# Editing a Minibinder Against a HlyD Family Secretion Protein

The target is a HlyD family secretion protein from Enterobacterales.

Target sequence: MKFLTKVTALIAAVLSLSGCDNASSSGFSGYANGDFIYLSHSSTEKIDQILVSKGSSVKKGQTLVIMEGFSSANSLSISEKNYQAELALLRNMESGERPEELAIIRSRLEQAKSAASVAKIHRDRNRELYESEVISKLDWDTIKADYAQKNAQVNELSNQLKARELPARKEQIHSQKLRVESARLQFEKAKWNTQQNTIIAPQDAVVFDIIYRAGERPLAGNPIISLLPPQNIKVRFFVPENQLGSVALERKVNFLCDGCPASLTGHINYISAQAEYSPPVIYSTARREKLLFMAEAAPDDKSALALKLGQPVEVRPVADE

Starting binder: DSFELEIFIKLKKGPFVIIIYYQNGRYTIFYRGEQIPVEENTEEAALEILKKLLLEFIKEQNQ

Every structure and binding verdict here is computed rather than measured.

## 1. Y21F and F30M

The binder's Y21 hydrogen-bonds to target N33 and the G34 backbone and leans on F36, while its F30 rests against target F36, F208 and L309. Are Y21F and F30M bad news for binding?

No, the prediction is good news, and this variant becomes the reference for what follows. F21 gives up the hydrogen bonds but touches target F36 and F208, M30 keeps F208 and L309, and binder N24 reaches target I211 and Y212. The tyrosine hydroxyl seems dispensable beside this oily patch, though neither edit can claim the gain alone.

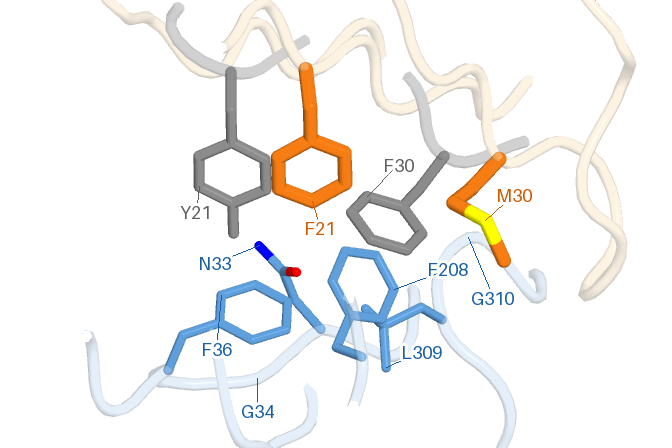
Y21F and F30M, with old side chains gray, new ones orange, and target residues including N33, F36, F208 and L309 blue. Throughout, dashed lines are the polar contacts of just the one model drawn; a bond that most other predictions lack is treated as absent in the text.

## 2. Q35I

Q35, in a binder loop, hydrogen-bonds to target K54. What happens when the binder carries Q35I?

Predicted binding deteriorates, so the reference stands. I35 meets target F208, but the bond to K54 disappears, as do binder N24's contacts with target I211 and Y212. A branched hydrocarbon may be a poor substitute for glutamine's long, polar reach.

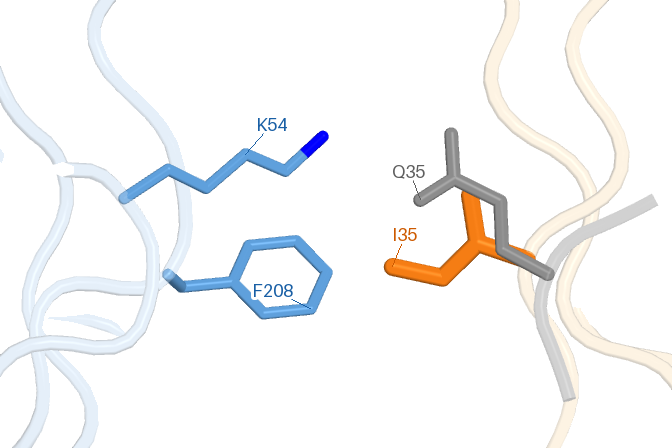
Q35I with target K54 and F208.

## 3. N62L

At the end of the binder's helix, N62 only grazes target L17 and S18. What's the verdict on N62L?

Neutral: modelled binding is about the same, and the edit is not kept. Leucine finds no lasting partner, suggesting that this position contributes little. Elsewhere, binder T28 gains target F208, while binder N24 lets go of I211 and Y212.

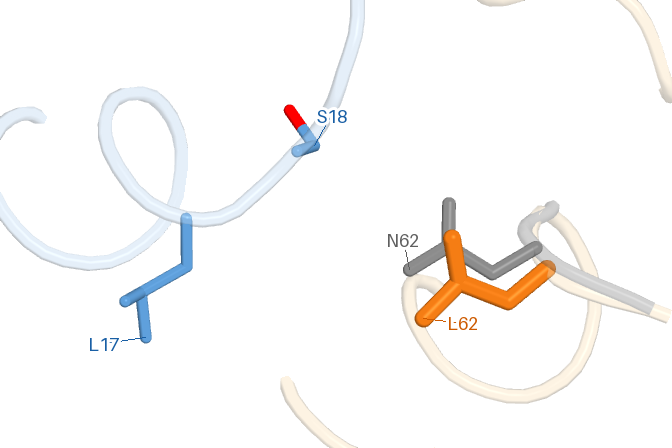
N62L with target L17 and S18.

## 4. K10R and V17T

Binder K10, on the first strand, hydrogen-bonds to target S29 and, through its backbone, to S284. V17, on the second, sits against target Y31, G310 and P312. Is the K10R, V17T variant worth synthesizing for tighter binding?

No, it is predicted to bind worse, and both edits are dropped. R10 merely brushes target A23, S29 and Y283, while T17 keeps Y31 and P312 and hydrogen-bonds to the G310 backbone. That new bond may not repay those lost at position 10, but the effects cannot be separated.

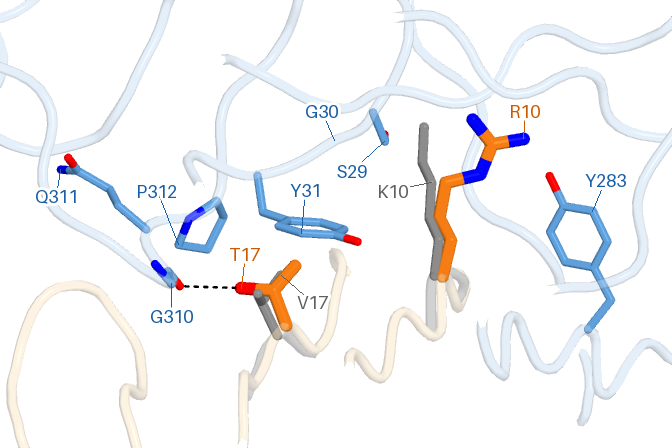
K10R and V17T with target S29, Y31, Y283, G310 and P312.

## 5. M30F, K51D and L54I

Binder M30 touches target F208 and L309. On the binder's helix, K51 lies against target L10, and L54 against L10, I11 and V14. May I ask whether M30F, K51D and L54I together are bad news?

No, they improve predicted binding and give us a new reference. The binder shifts its pose: the restored F30 adds target F36, D51 forms a salt bridge with target K6, and I54 retains only L10. Charge pairing and broader aromatic packing are plausible reasons, though neither is tested alone.

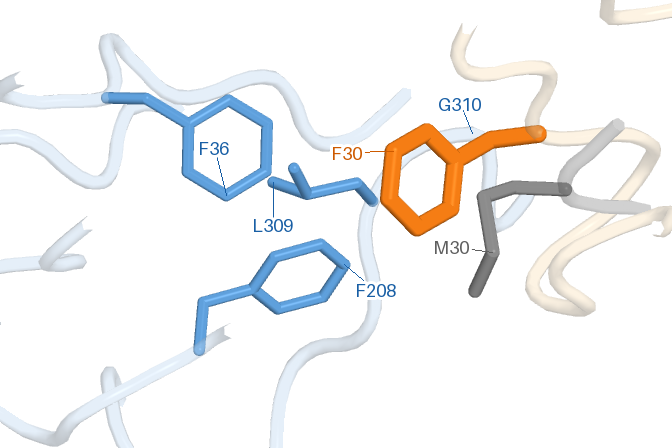
M30F with target F36, F208, L309 and G310.

## 6. K12I, F21L and F30Y

The binder's loop residue K12 skims target C20 and D21. Its F21 and F30 share target F36 and L309, with F30 also on F208. What becomes of binding with K12I, F21L and F30Y?

It is predicted to deteriorate sharply, and the reference stays. The binder cannot be placed reliably, so its new contacts are unknown. Removing one ring and adding a hydroxyl to the other could upset the hydrophobic cluster, but K12I may also matter.

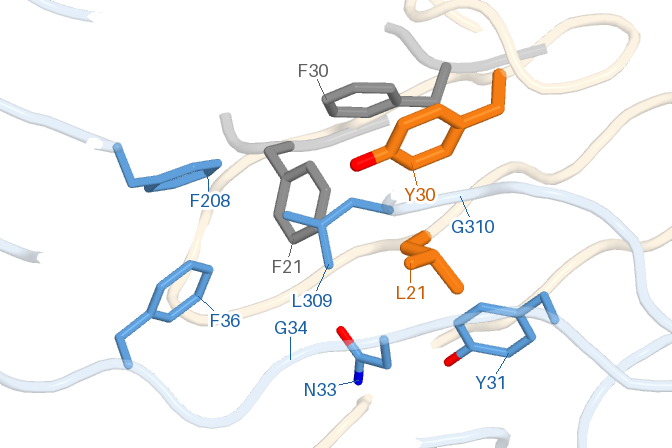
F21L and F30Y with target Y31, F36, F208 and L309.

## 7. E43Q

E43, in the binder's helix, rests on target F3. What's the verdict on E43Q, which removes a charge while preserving size?

Strongly unfavorable: predicted binding is far weaker, with no dependable pose, so E43 stays. Its contact with F3 does not explain this. Perhaps the charge attracts target K6, its salt-bridge partner in the starting design.

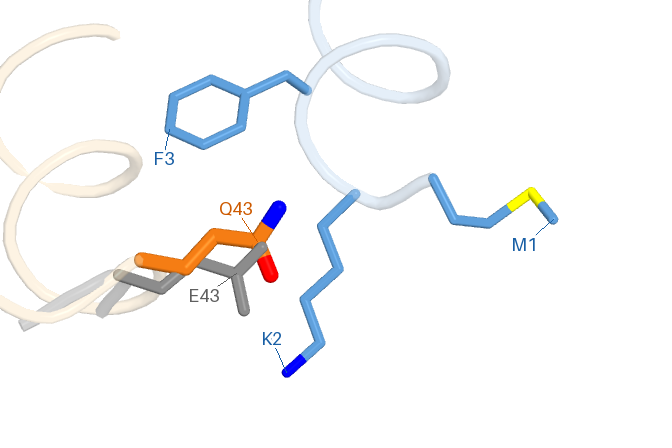
E43Q overlaid on the earlier design's pose, with target M1, K2 and F3.

## 8. Q23E and R32K

Binder Q23 contacts target Y38 and P223. The binder's R32, in a loop, bonds backbone to backbone with target G310 and touches P312. If we want tighter binding, is the Q23E, R32K variant worth making?

No, it is expected to bind far worse and is set aside. No trustworthy arrangement emerges. A carboxylate may be costly against Y38 and P223, or lysine may support the loop less well than arginine.

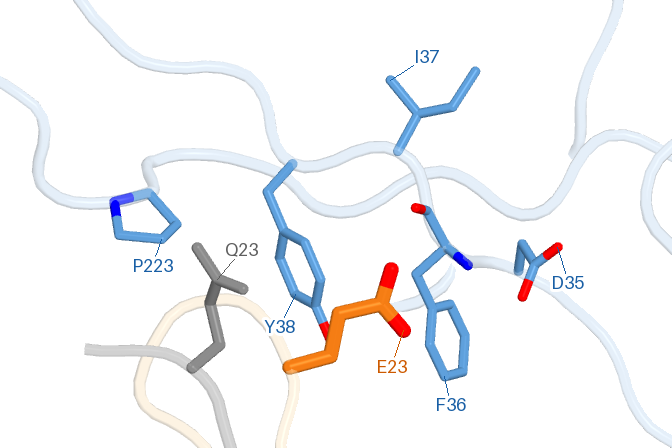
Q23E overlaid on the earlier design's pose, with target D35, Y38 and P223.

## 9. F3V, K10Y and D51S

The binder's F3 meets the target's own F3, its K10 hydrogen-bonds to target S29, and its D51 pairs with target K6. Do F3V, K10Y and D51S spell bad news?

Yes, very bad news for predicted binding, and none is kept. V3 has no stable contact, Y10 lies against target A23, S29 and R287 without the hydrogen bond, and S51 touches target L10. Lost aromatic and polar contacts could all contribute, even though binder E43 now pairs with K6.

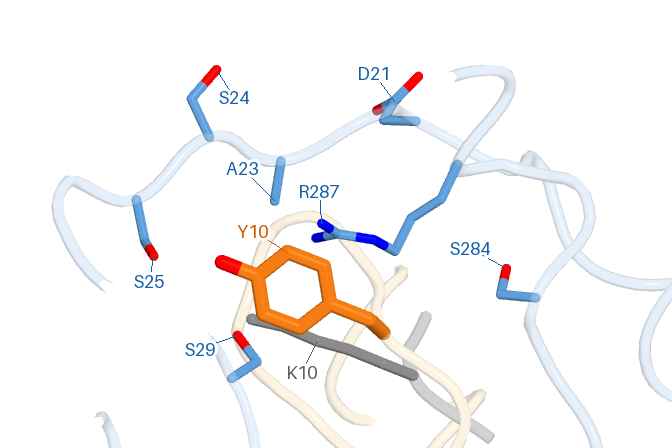
K10Y with target A23, S29, S284 and R287.

## 10. Y31W

The binder's Y31, on its third strand, makes no persistent contact with the target. What happens to binding with Y31W?

The prediction falls steeply, so tyrosine remains. W31 makes no persistent contact either, yet the binder's first strand changes partners: I7 trades target V7 for I11, and I9 loses target L10. The bulkier ring may act indirectly, by disturbing the binder's own packing.

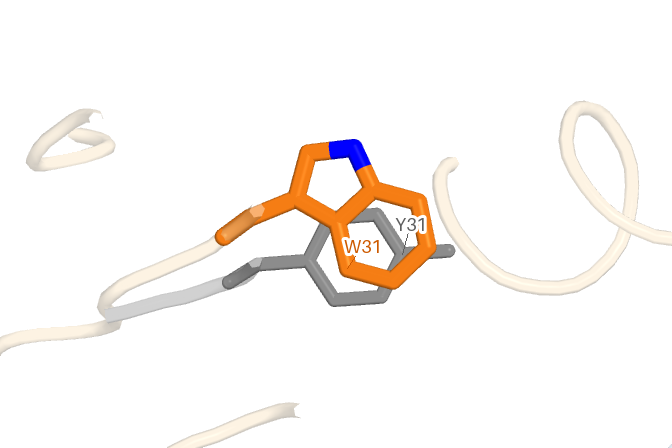
Y31W, with no target residue close enough to draw.

## 11. E6T, F8L and F30V

Binder E6 hydrogen-bonds to target Y31 and N33 and forms a salt bridge with R236. Binder F8 nestles among target S29, G30, Y31, F238 and Y283, bonding to the I282 backbone, while F30 covers target F36, F208 and L309. How should we judge E6T, F8L and F30V?

Unfavorably: computed binding is much weaker, and the reference holds. In a shifted pose, T6 keeps only target Y31, L8 touches I282 and makes backbone bonds to V281 and Y283, and V30 loses F36. The smaller side chains probably cannot span the same surface, though their shares of the loss are unknown.

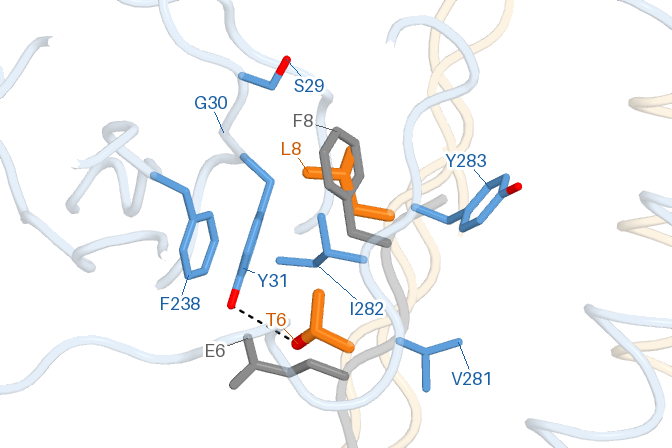
E6T and F8L with target S29, Y31, F238, I282 and Y283.

## 12. Q35S

In the current reference, binder Q35 lies against target F208. Would Q35S be worth synthesizing for a tighter grip?

No, it is predicted to bind worse, so glutamine stays. Serine still touches F208, but binder L5, I7 and I9 lose target F3, V7 and L10, respectively. The local contact offers no explanation. Since isoleucine also fares worse, length and polarity may matter together.

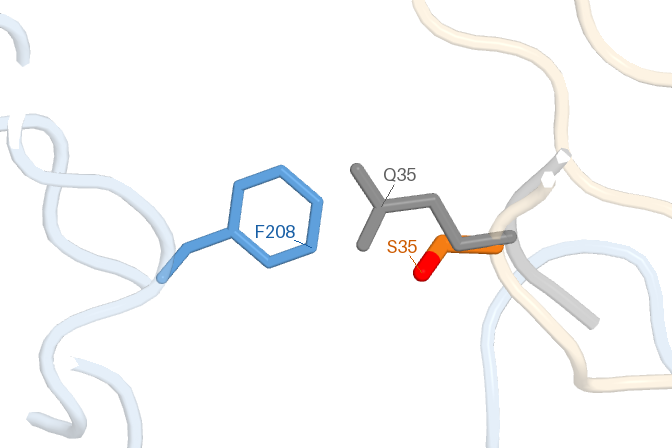
Q35S with target F208.

## 13. E4K

E4, on the binder's first strand, hydrogen-bonds to target N33 and sits near D35. Is E4K bad news for binding?

No, it is good news in the prediction, and the variant becomes the reference. K4 keeps the bond to N33, adds one to the target's G34 backbone and forms a salt bridge with D35, although binder I19 loses N33. Turning repulsion between like charges into attraction is the likely benefit.

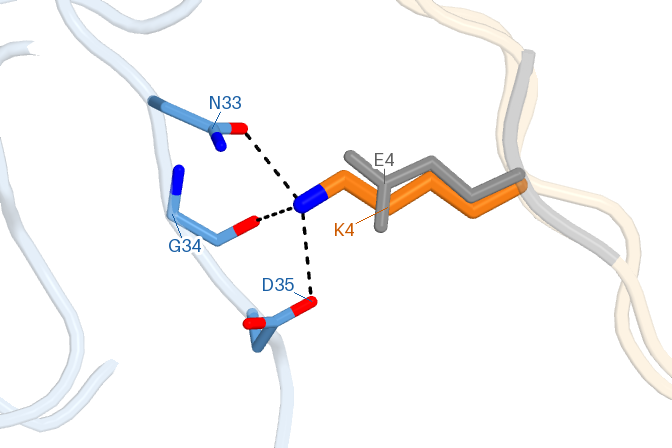
E4K with target N33, G34 and D35.

## 14. I9V and K12Y

Binder I9 presses against the target helix at L10 and V14, while binder K12 hardly reaches target G19 and D21. How does binding respond to I9V and K12Y?

It is expected to deteriorate greatly, and neither edit is carried forward. Without a reliable pose, we can only speculate that valine is too short for the helix, or that lysine's charge is useful near D21. Both variants that replace K12 fare badly, but both include other edits.

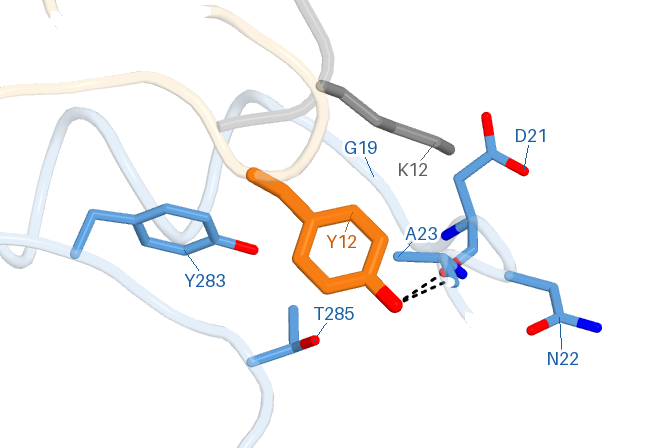
K12Y with target G19, D21 and Y283.

## 15. R32T, G33H and A46Y

The backbones of binder R32 and G33 hydrogen-bond to that of target G310, with R32 also against P312. In the binder's helix, A46 touches target F3. What's the verdict on R32T, G33H and A46Y?

Unfavorable, with far weaker predicted binding and no credible placement, so the reference is unchanged. Glycine may allow a turn that histidine resists, threonine may strain the same loop, and tyrosine may crowd F3.

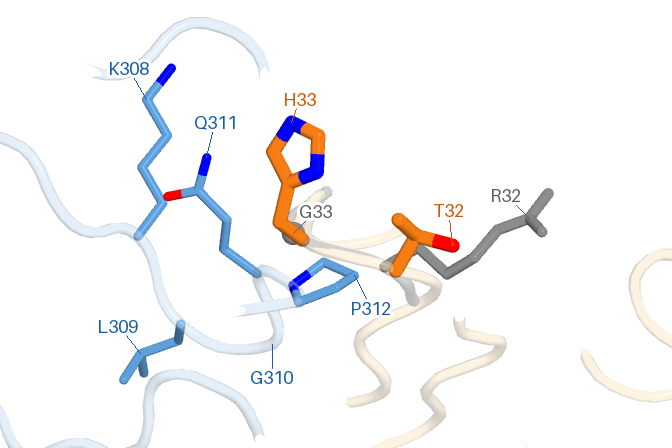
R32T and G33H with target L309, G310 and P312.

## What this target wants

The best design overall is the variant from trial 13: DSFKLEIFIKLKKGPFVIIIFYQNGRYTIFYRGEQIPVEENTEEAALEILDKLILEFIKEQNQ

It carries E4K, Y21F, K51D and L54I, has a confidently modelled interface, and is predicted to bind far better than the start.

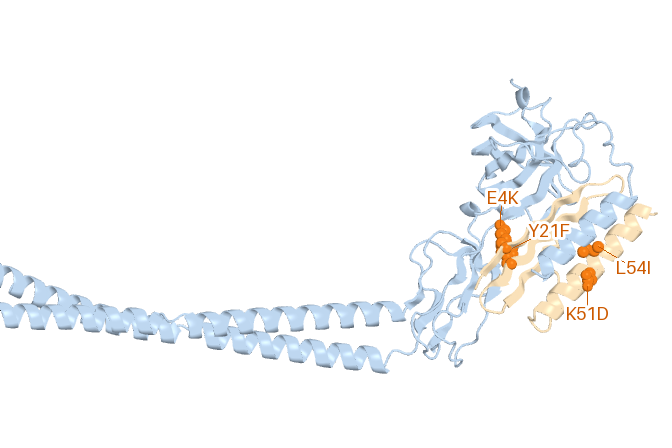
The final complex, with the target pale blue, the binder pale orange and side chains that differ from the start as orange spheres.

The predictions favor complementary charges on the binder: lysine at 4 facing target D35, glutamate at 6 facing R236, and aspartate at 51 facing K6. Of these, only the lysine is tested alone.

They also favor broad hydrophobic coverage, though the evidence comes from combined edits. Binder phenylalanines at 21 and 30 cover the target's F36, F208 and L309 patch, another at 8 meets Y31 and F238, and the binder's F3, I9 and I54 line the target helix. Binder K10 holds target S29, and the loop at R32 and G33 pairs with the target's G310 backbone.

The predictions argue against neutralizing binder E43, enlarging its Y31 to tryptophan, or replacing its Q35 with isoleucine or serine. They also disfavor combinations that shrink the phenylalanines to valine or leucine or alter binder positions 12, 32 and 33. Even a residue with little direct contact can be costly to change.